Engineer: The target is the transcriptional regulator MraZ, from the Bacteroidota/Chlorobiota group.

Target sequence: MPFRRATRGACTVMAFKGQAEYSVDSKGRVAIPAKMRKSLSPAANETFTITRGFEDCIFLYPMDEWADIEEEIDELSMYDREVRNFVRLIMRWASEVSLDGQGRISIPNPLIDFAGLDDSALILGAFDHIEIWDPAQFDGYLNEQPDDYETLAESVMR

Starting minibinder: SAEEEVERLRRLYEELRREIREAEERGEDFEEVRRRVYRRLRRFTRGLRLLDFLFEFGFEGVPPEEAFEALERLVGLVYRFLVRRIRRRAR

In silico complex, binder last:
């Protein structure tokens, strides 16, 4: 199937896939799988925006992917009080982290606490971002939907 | 045209506001209403990444008794954003 994705700038979007479980060290550092690091666009400059997830997890967006969200925020009117309140809520969780020489990132303490991380983390590829979960919490999230998995598979197969 | 698009958005906005108020009056589950409103907005905002963050963060710290009001305010924010975007693109 010869199909070419529309590009943003000069780069083709490369998806984050797979999973790995790694230790979280005493300074809150965790490795990012090599295959996910290889999927980073050069435009990301080995840097991510790290923020809270939609569940009790952490989102890790490459800097170039997060820039699209920032462009949308820039279009909002900061003269609107509701816009200012919302931007504060989003931005208070967000910060930048870069890969170190060992392929690790440092997770800020507020996000460790939010995600309930202890001494290990599950790193998941989620297409345009990476998710970081406490392994037990992720297992619990999946176990809440055992019958839904069969139902979902049937609806997709139709 | 831009004005036709704005008019369609205004009608959607009014419909969503009414739906939110009526759902609260009926005692519907907030999370079900939130998902339903999100789905309808997503069809109009195709490709707007910010929508997901608005719907997940926009209720942080909001007491449960104010949740429907917060959802209505969020819909208003999305509406004003889209009208502004349409008019900027028409200039």
């Amino acid at each position: 199937m010869p199909f070419r994705r529309a590009t943003r700038g000069a780069c083709t979007v490369m998806a984050f896939k797979g999973q790995a479980e790694y230790s979280v060290d005493s300074k809150g550092r965790v490795a990012i799988p090599a295959k996910m690091r290889k999927s980073l666009s050069p435009a990301a400059n080995e840097t991510f925006t790290i923020t809270r997830g939609f569940e009790d997890c952490i989102f890790l967006y490459p800097m170039d992917e997060w820039a699209d969200i920032e462009e949308e925020i820039d279009e909002l009117s900061m003269y609107d009080r509701e816009v200012r309140n919302f931007v504060r809520l989003i931005m208070r969780w967000a910060s930048e982290v870069s890969l170190d020489g060992q392929g690790r990132i440092s997770i800020p303490n507020p996000l460790i606490d939010f995600a309930g991380l202890d001494d290990s983390a599950l790193i998941l590829g989620a297409f345009d971002h990476i998710e970081i979960w406490d392994p037990a919490q992720f297992d619990g999230y999946l176990n809440e939907q055992p019958d839904d998995y069969e139902t979902l598979a049937e609806s997709v197969m139709r | 045209s831009a004005e036709e698009e704005v008019e369609r958005l205004r009608r959607l906005y009014e419909e969503l506001r009414r739906e939110i108020r009526e759902a609260e009056e009926r005692g519907e589950d907030f999370e079900e209403v939130r998902r339903r409103v999100y789905r309808r907005l997503r069809r109009f905002t195709r490709g707007l990444r910010l929508l997901d963050f608005l719907f997940e963060f926009g209720f942080e710290g909001v007491p449960p008794e104010e949740a429907f009001e917060a959802l209505e305010r969020l819909v208003g924010l999305v509406y004003r954003f889209l009208v502004r975007r349409i008019r900027r693109r028409a200039r």

Analyst: Every structure and binding effect here comes from computation rather than measurement.

Engineer: What does p.Glu5Leu do, in the binder's first helix?

Analyst: It comes out far behind the start in the prediction and is dropped. Glu5 has no lasting contact with MraZ, yet the variant cannot be placed reliably. The contacts offer no explanation.

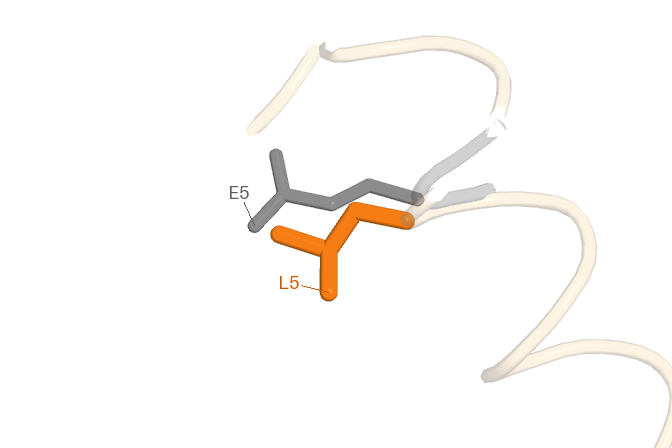
Binder p.Glu5Leu overlaid on the earlier pose, old side chain gray and new orange, with no target residue (blue in close-ups) near enough to draw. These views use one predicted model apiece and draw its polar contacts as dashes; the description keeps to bonds found in a majority of the models.

Engineer: And p.Thr45Ser/p.Phe57Leu?

Analyst: The modelled interface improves, making this the reference. Loop position 45 stays off the target. In helix 3, Phe57 lay against MraZ's Arg52 and Ile90, whereas Leu57 meets Phe54 and Leu89. Binder Arg49 also gains a salt bridge to target Asp68. Leucine may fit this hydrophobic patch more comfortably, though neither mutation is isolated.

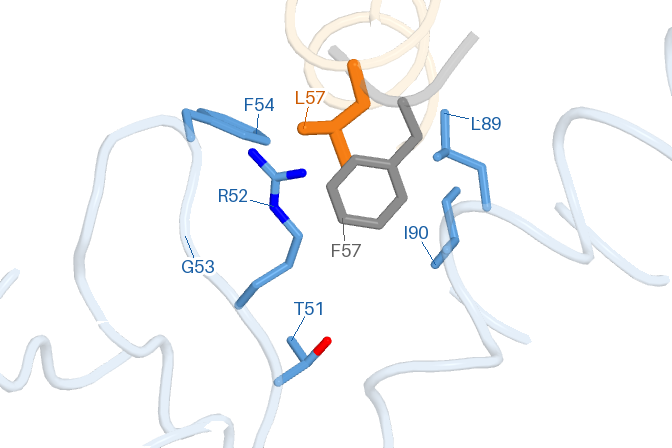
Binder p.Phe57Leu with target Arg52, Phe54, Leu89 and Ile90.

Engineer: How about p.Leu48Ala/p.Phe53Trp?

Analyst: The prediction is about level, so the reference stays. Shortening loop residue 48 nearly removes its contact with target Glu72. In helix 3, Trp53 keeps MraZ's Phe54, Tyr61, Trp66 and Ile90, trading Ile69 and Phe86 for Thr51 and Phe59. The pocket seems to accept a larger ring, though the mutations could offset each other.

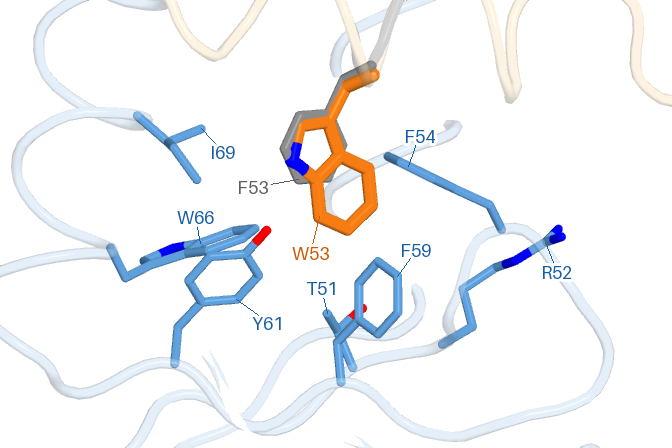
Binder p.Phe53Trp with target Thr51, Phe54, Phe59, Tyr61, Trp66 and Ile69.

Engineer: What happens with p.Gly58Leu, in helix 3?

Analyst: The modelled interface deteriorates sharply, and the mutation is discarded. Gly58 only grazes target Leu89, and with leucine no dependable binding arrangement emerges. There may be too little room for a bulky side chain.

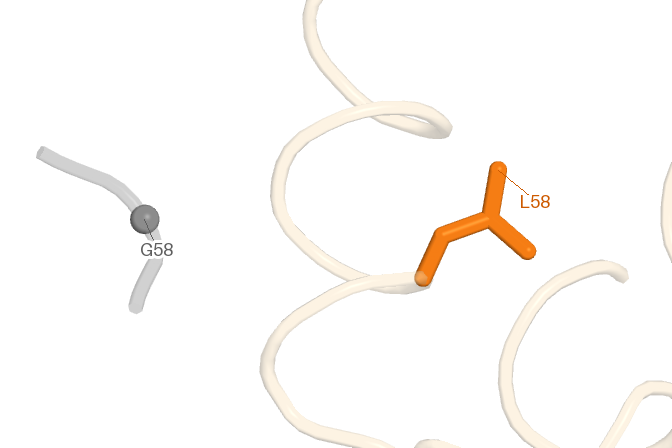
Binder p.Gly58Leu overlaid on the earlier pose, with no target residue near enough to draw.

Engineer: And combined, as p.Arg43Glu/p.Gly58Leu?

Analyst: That pair also falls far behind in the prediction and is dropped. Position 43, in helix 2, stays clear of MraZ. Leu58 now reaches target Phe86, but binder Phe53 loses target Trp66 and Ile69. The added bulk may disturb the seating of that ring.

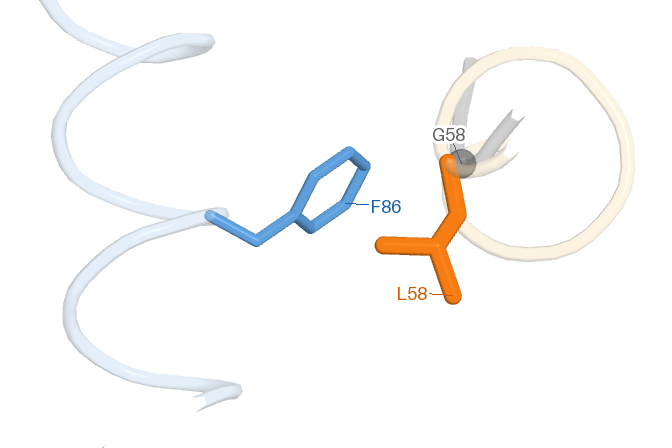
Binder p.Gly58Leu with target Phe86.

Engineer: What about p.Glu5Leu/p.Phe81Trp?

Analyst: It roughly ties with the reference in the prediction and is not kept. Leu5 has no steady target contact. In helix 4, Trp81 retains phenylalanine's contacts with MraZ's Glu72 and Leu76 and adds a hydrogen bond to Glu75. Leu5 therefore does not always prevent a modelled complex, though it might mask a benefit here.

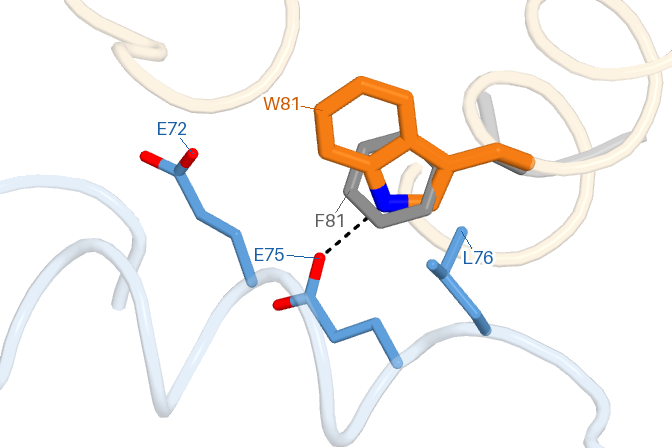
Binder p.Phe81Trp with target Glu72, Glu75 and Leu76.

Engineer: Further along helix 4, p.Arg88Val?

Analyst: The modelled interface deteriorates, so Arg88 stays. It brushes target Glu75, which valine does not, and binder Phe53 and Leu77 lose target Trp66 and Glu82, respectively. Losing a positive charge near an acidic surface may matter, as may valine's poorer helix propensity.

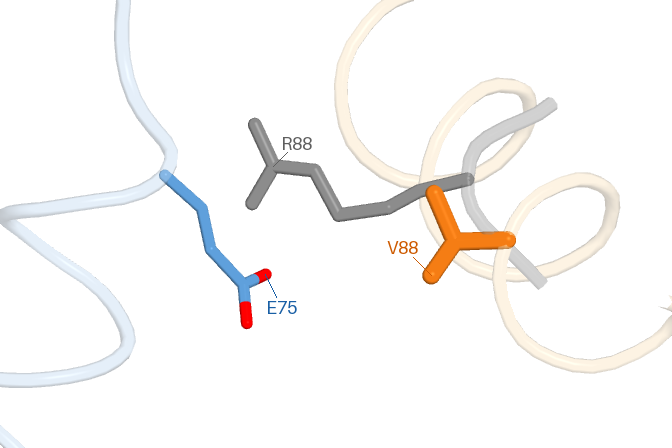
Binder p.Arg88Val with target Glu75.

Engineer: How does p.Tyr38His/p.Arg49Lys fare?

Analyst: There is little predicted change, and the reference holds. Position 38, in helix 2, is off the interface. Lys49, in helix 3, preserves arginine's salt bridges to MraZ's Glu65 and Asp128, but loses the one to Asp68 and the hydrogen bond to Glu65's backbone. Keeping the positive charge appears to be enough.

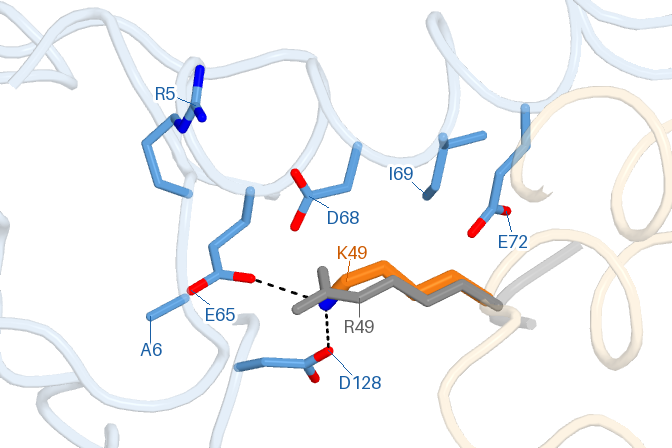
Binder p.Arg49Lys with target Glu65, Asp68, Ile69, Glu72 and Asp128.

Engineer: And p.Arg39Trp, in helix 2?

Analyst: Again the prediction is about even, and nothing is carried forward. Arg39 has no lasting target contact, and tryptophan merely skims MraZ's Ser155, probably burying too little surface to help.

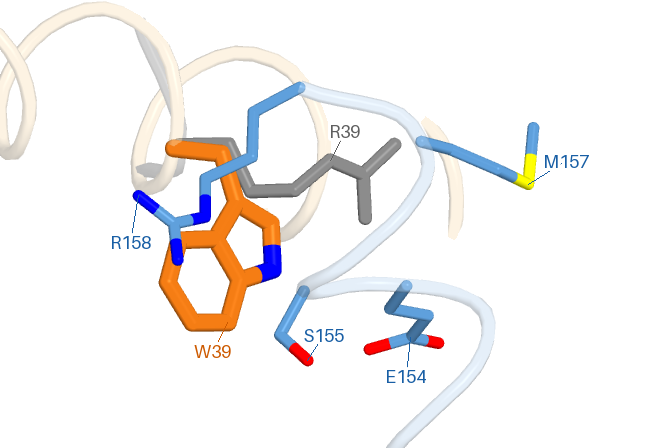
Binder p.Arg39Trp with target Glu154, Ser155, Met157 and Arg158.

Engineer: One turn along, p.Arg42Tyr?

Analyst: This comes out far behind in the prediction and is set aside. Arg42 has no steady partner on MraZ, and tyrosine only brushes its Phe3. Meanwhile binder Phe53 loses target Trp66 and Ile69, and binder Leu77 loses target Glu82. The effect looks indirect, and its cause is unclear.

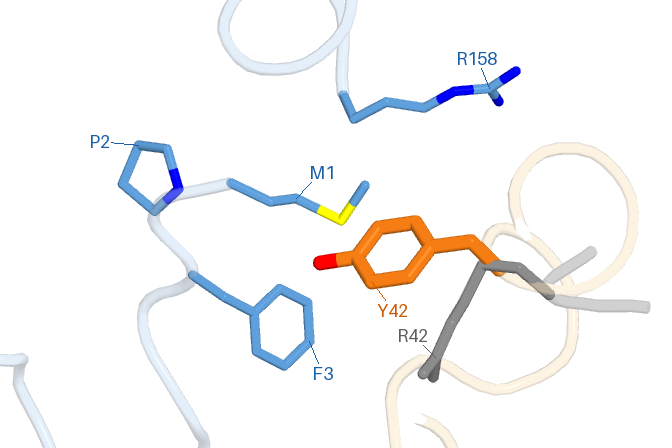
Binder p.Arg42Tyr with target Met1, Pro2, Phe3 and Arg158.

Engineer: What does p.Leu48Arg/p.Leu57Asn give?

Analyst: A steep deterioration of the modelled interface, so both leucines stay. Leu48 rested on target Glu72, and Leu57 on target Phe54 and Leu89, but the variant has no trustworthy placement. Polar asparagine plausibly suits that hydrophobic patch poorly, although Arg48 could share responsibility.

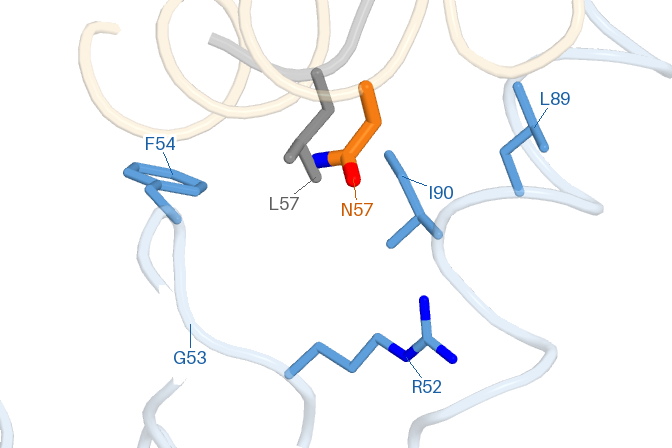
Binder p.Leu57Asn with target Arg52, Phe54, Leu89 and Ile90.

Engineer: And p.Phe53Val?

Analyst: Valine trails far behind in the prediction and is not adopted. It still touches MraZ's Phe54, Phe86 and Ile90, but no longer reaches Tyr61, Trp66 or Ile69. Since the tryptophan variant held level, this pocket seems to need a large side chain to fill it.

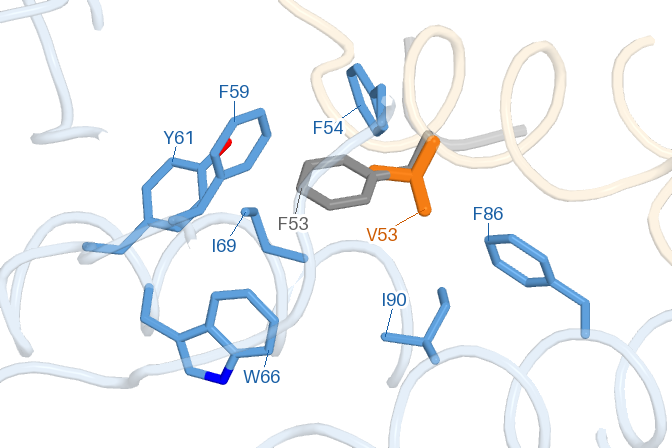
Binder p.Phe53Val with target Phe54, Tyr61, Trp66, Ile69, Phe86 and Ile90.

Engineer: What about p.Arg49Asp?

Analyst: The modelled interface deteriorates greatly, and Arg49 is retained. Its salt bridges to target Glu65, Asp68 and Asp128 vanish, and aspartate finds no stable partner. The binder shifts, and its Leu50 loses a backbone hydrogen bond to target Glu72. Charge repulsion is the likely cause, consistent with lysine being tolerated.

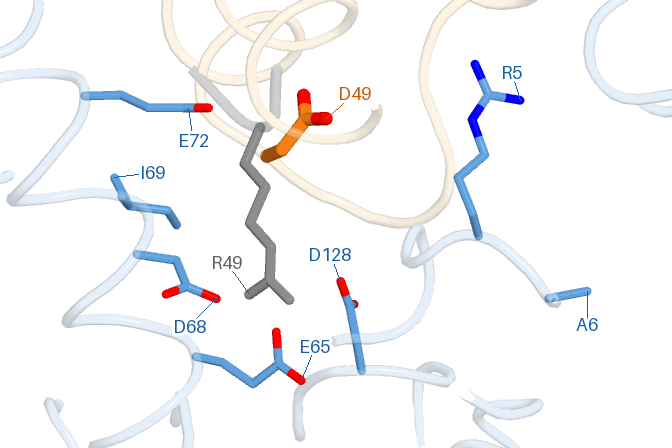
Binder p.Arg49Asp with target Glu65, Asp68, Ile69, Glu72 and Asp128.

Engineer: Also in helix 3, p.Glu56Asp/p.Leu57Arg?

Analyst: The prediction puts it far behind, so the reference stands. Asp56 keeps glutamate's contact with target Phe54 and adds a salt bridge to target Arg52. Arg57 gives up Phe54 and hydrogen-bonds to MraZ's Thr51 and Arg52 backbone, but brings its charge close to Arg52's and against hydrophobic Leu89 and Ile90. That may outweigh the new bonds, though the mutations are not separated.

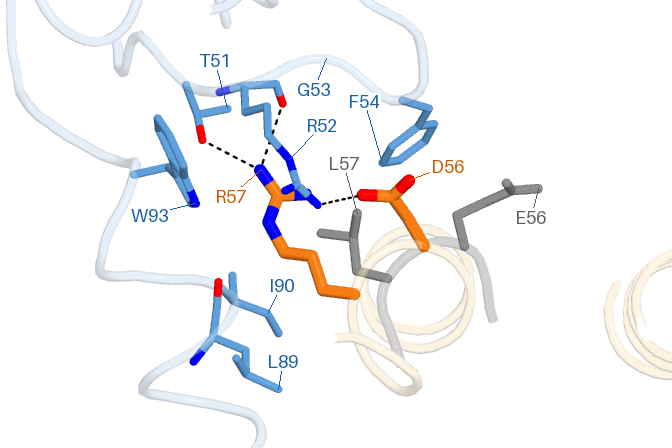
Binder p.Glu56Asp/p.Leu57Arg with target Thr51, Arg52, Phe54, Leu89 and Ile90.

Engineer: How does p.Leu50Val/p.Leu77Phe do?

Analyst: It comes out behind in the prediction and is dropped. In helix 3, Val50 keeps target Glu72, Ile73 and Leu76 but loses Phe86. In helix 4, Phe77 keeps target Val83 but loses Glu82, and the binder shifts. Leucine's shape may fit better at either position or both.

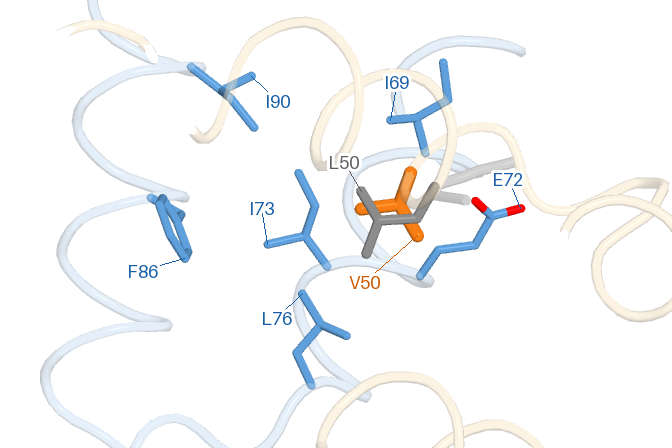
Binder p.Leu50Val with target Glu72, Ile73, Leu76 and Phe86.

Engineer: And p.Phe81Trp by itself?

Analyst: The modelled interface improves, and this becomes the reference. Like phenylalanine, Trp81 lies against MraZ's Glu72, Glu75 and Leu76, but its ring NH can also donate a hydrogen bond, here to Glu75. Binder Arg85 now nestles against that glutamate too. Tryptophan seems suited to this partly acidic, partly hydrophobic surface, and the earlier tie suggests that Leu5 cancelled its benefit.

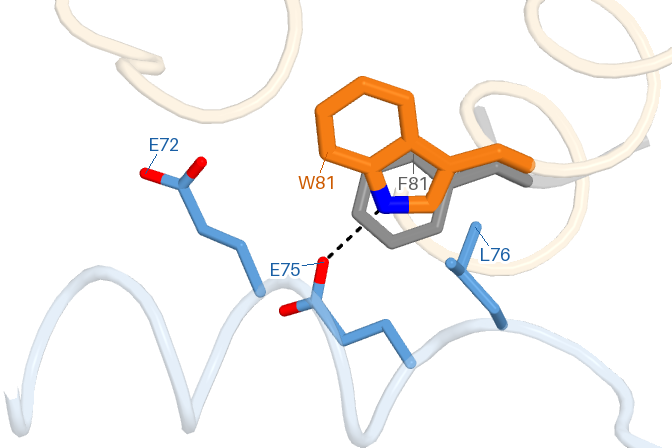
Binder p.Phe81Trp with target Glu72, Glu75 and Leu76.

Engineer: Which design is best overall?

Analyst: The one carrying p.Thr45Ser/p.Phe57Leu/p.Phe81Trp. It comes out far ahead of the start in the prediction, with a confidently modelled interface.

Final sequence: SAEEEVERLRRLYEELRREIREAEERGEDFEEVRRRVYRRLRRFSRGLRLLDFLFELGFEGVPPEEAFEALERLVGLVYRWLVRRIRRRAR

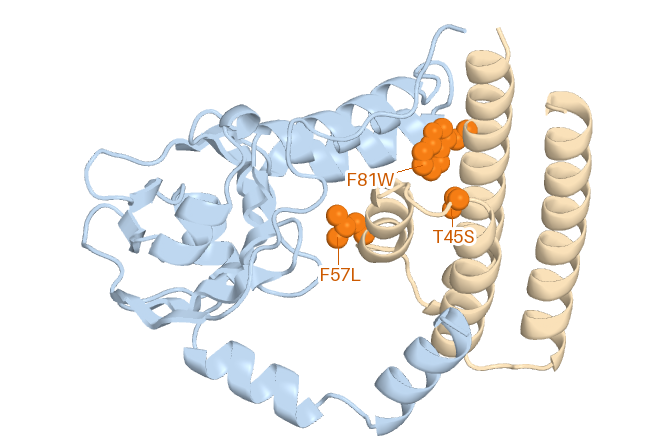
The final complex, target pale blue and binder pale orange, with side chains that differ from the start as orange spheres.

Engineer: What does MraZ want from a binder?

Analyst: The predictions favor hydrophobic contacts from helices 3 and 4, bordered by complementary charges. Binder position 53 wants a large aromatic among target Phe54, Tyr61, Trp66 and Ile90, and position 49 a positive charge facing target Glu65, Asp68 and Asp128. Tryptophan is favored at 81, beside target Glu75. Leucine is preferred at 50, 57 and 77, although that evidence comes from paired mutations.

Around the edge, the model pairs binder Glu60, Arg73, Arg80 and Arg85 with target Arg52, Glu82, Asp80 and Glu75, respectively, but no step tests those binder positions.

The predictions argue against a small side chain at 53, an acid at 49, bulk at 58 and probably polar residues at 57. They also favor keeping binder Glu5, Arg42 and Arg88, whose replacement can set a design back even though they have little or no contact with the target.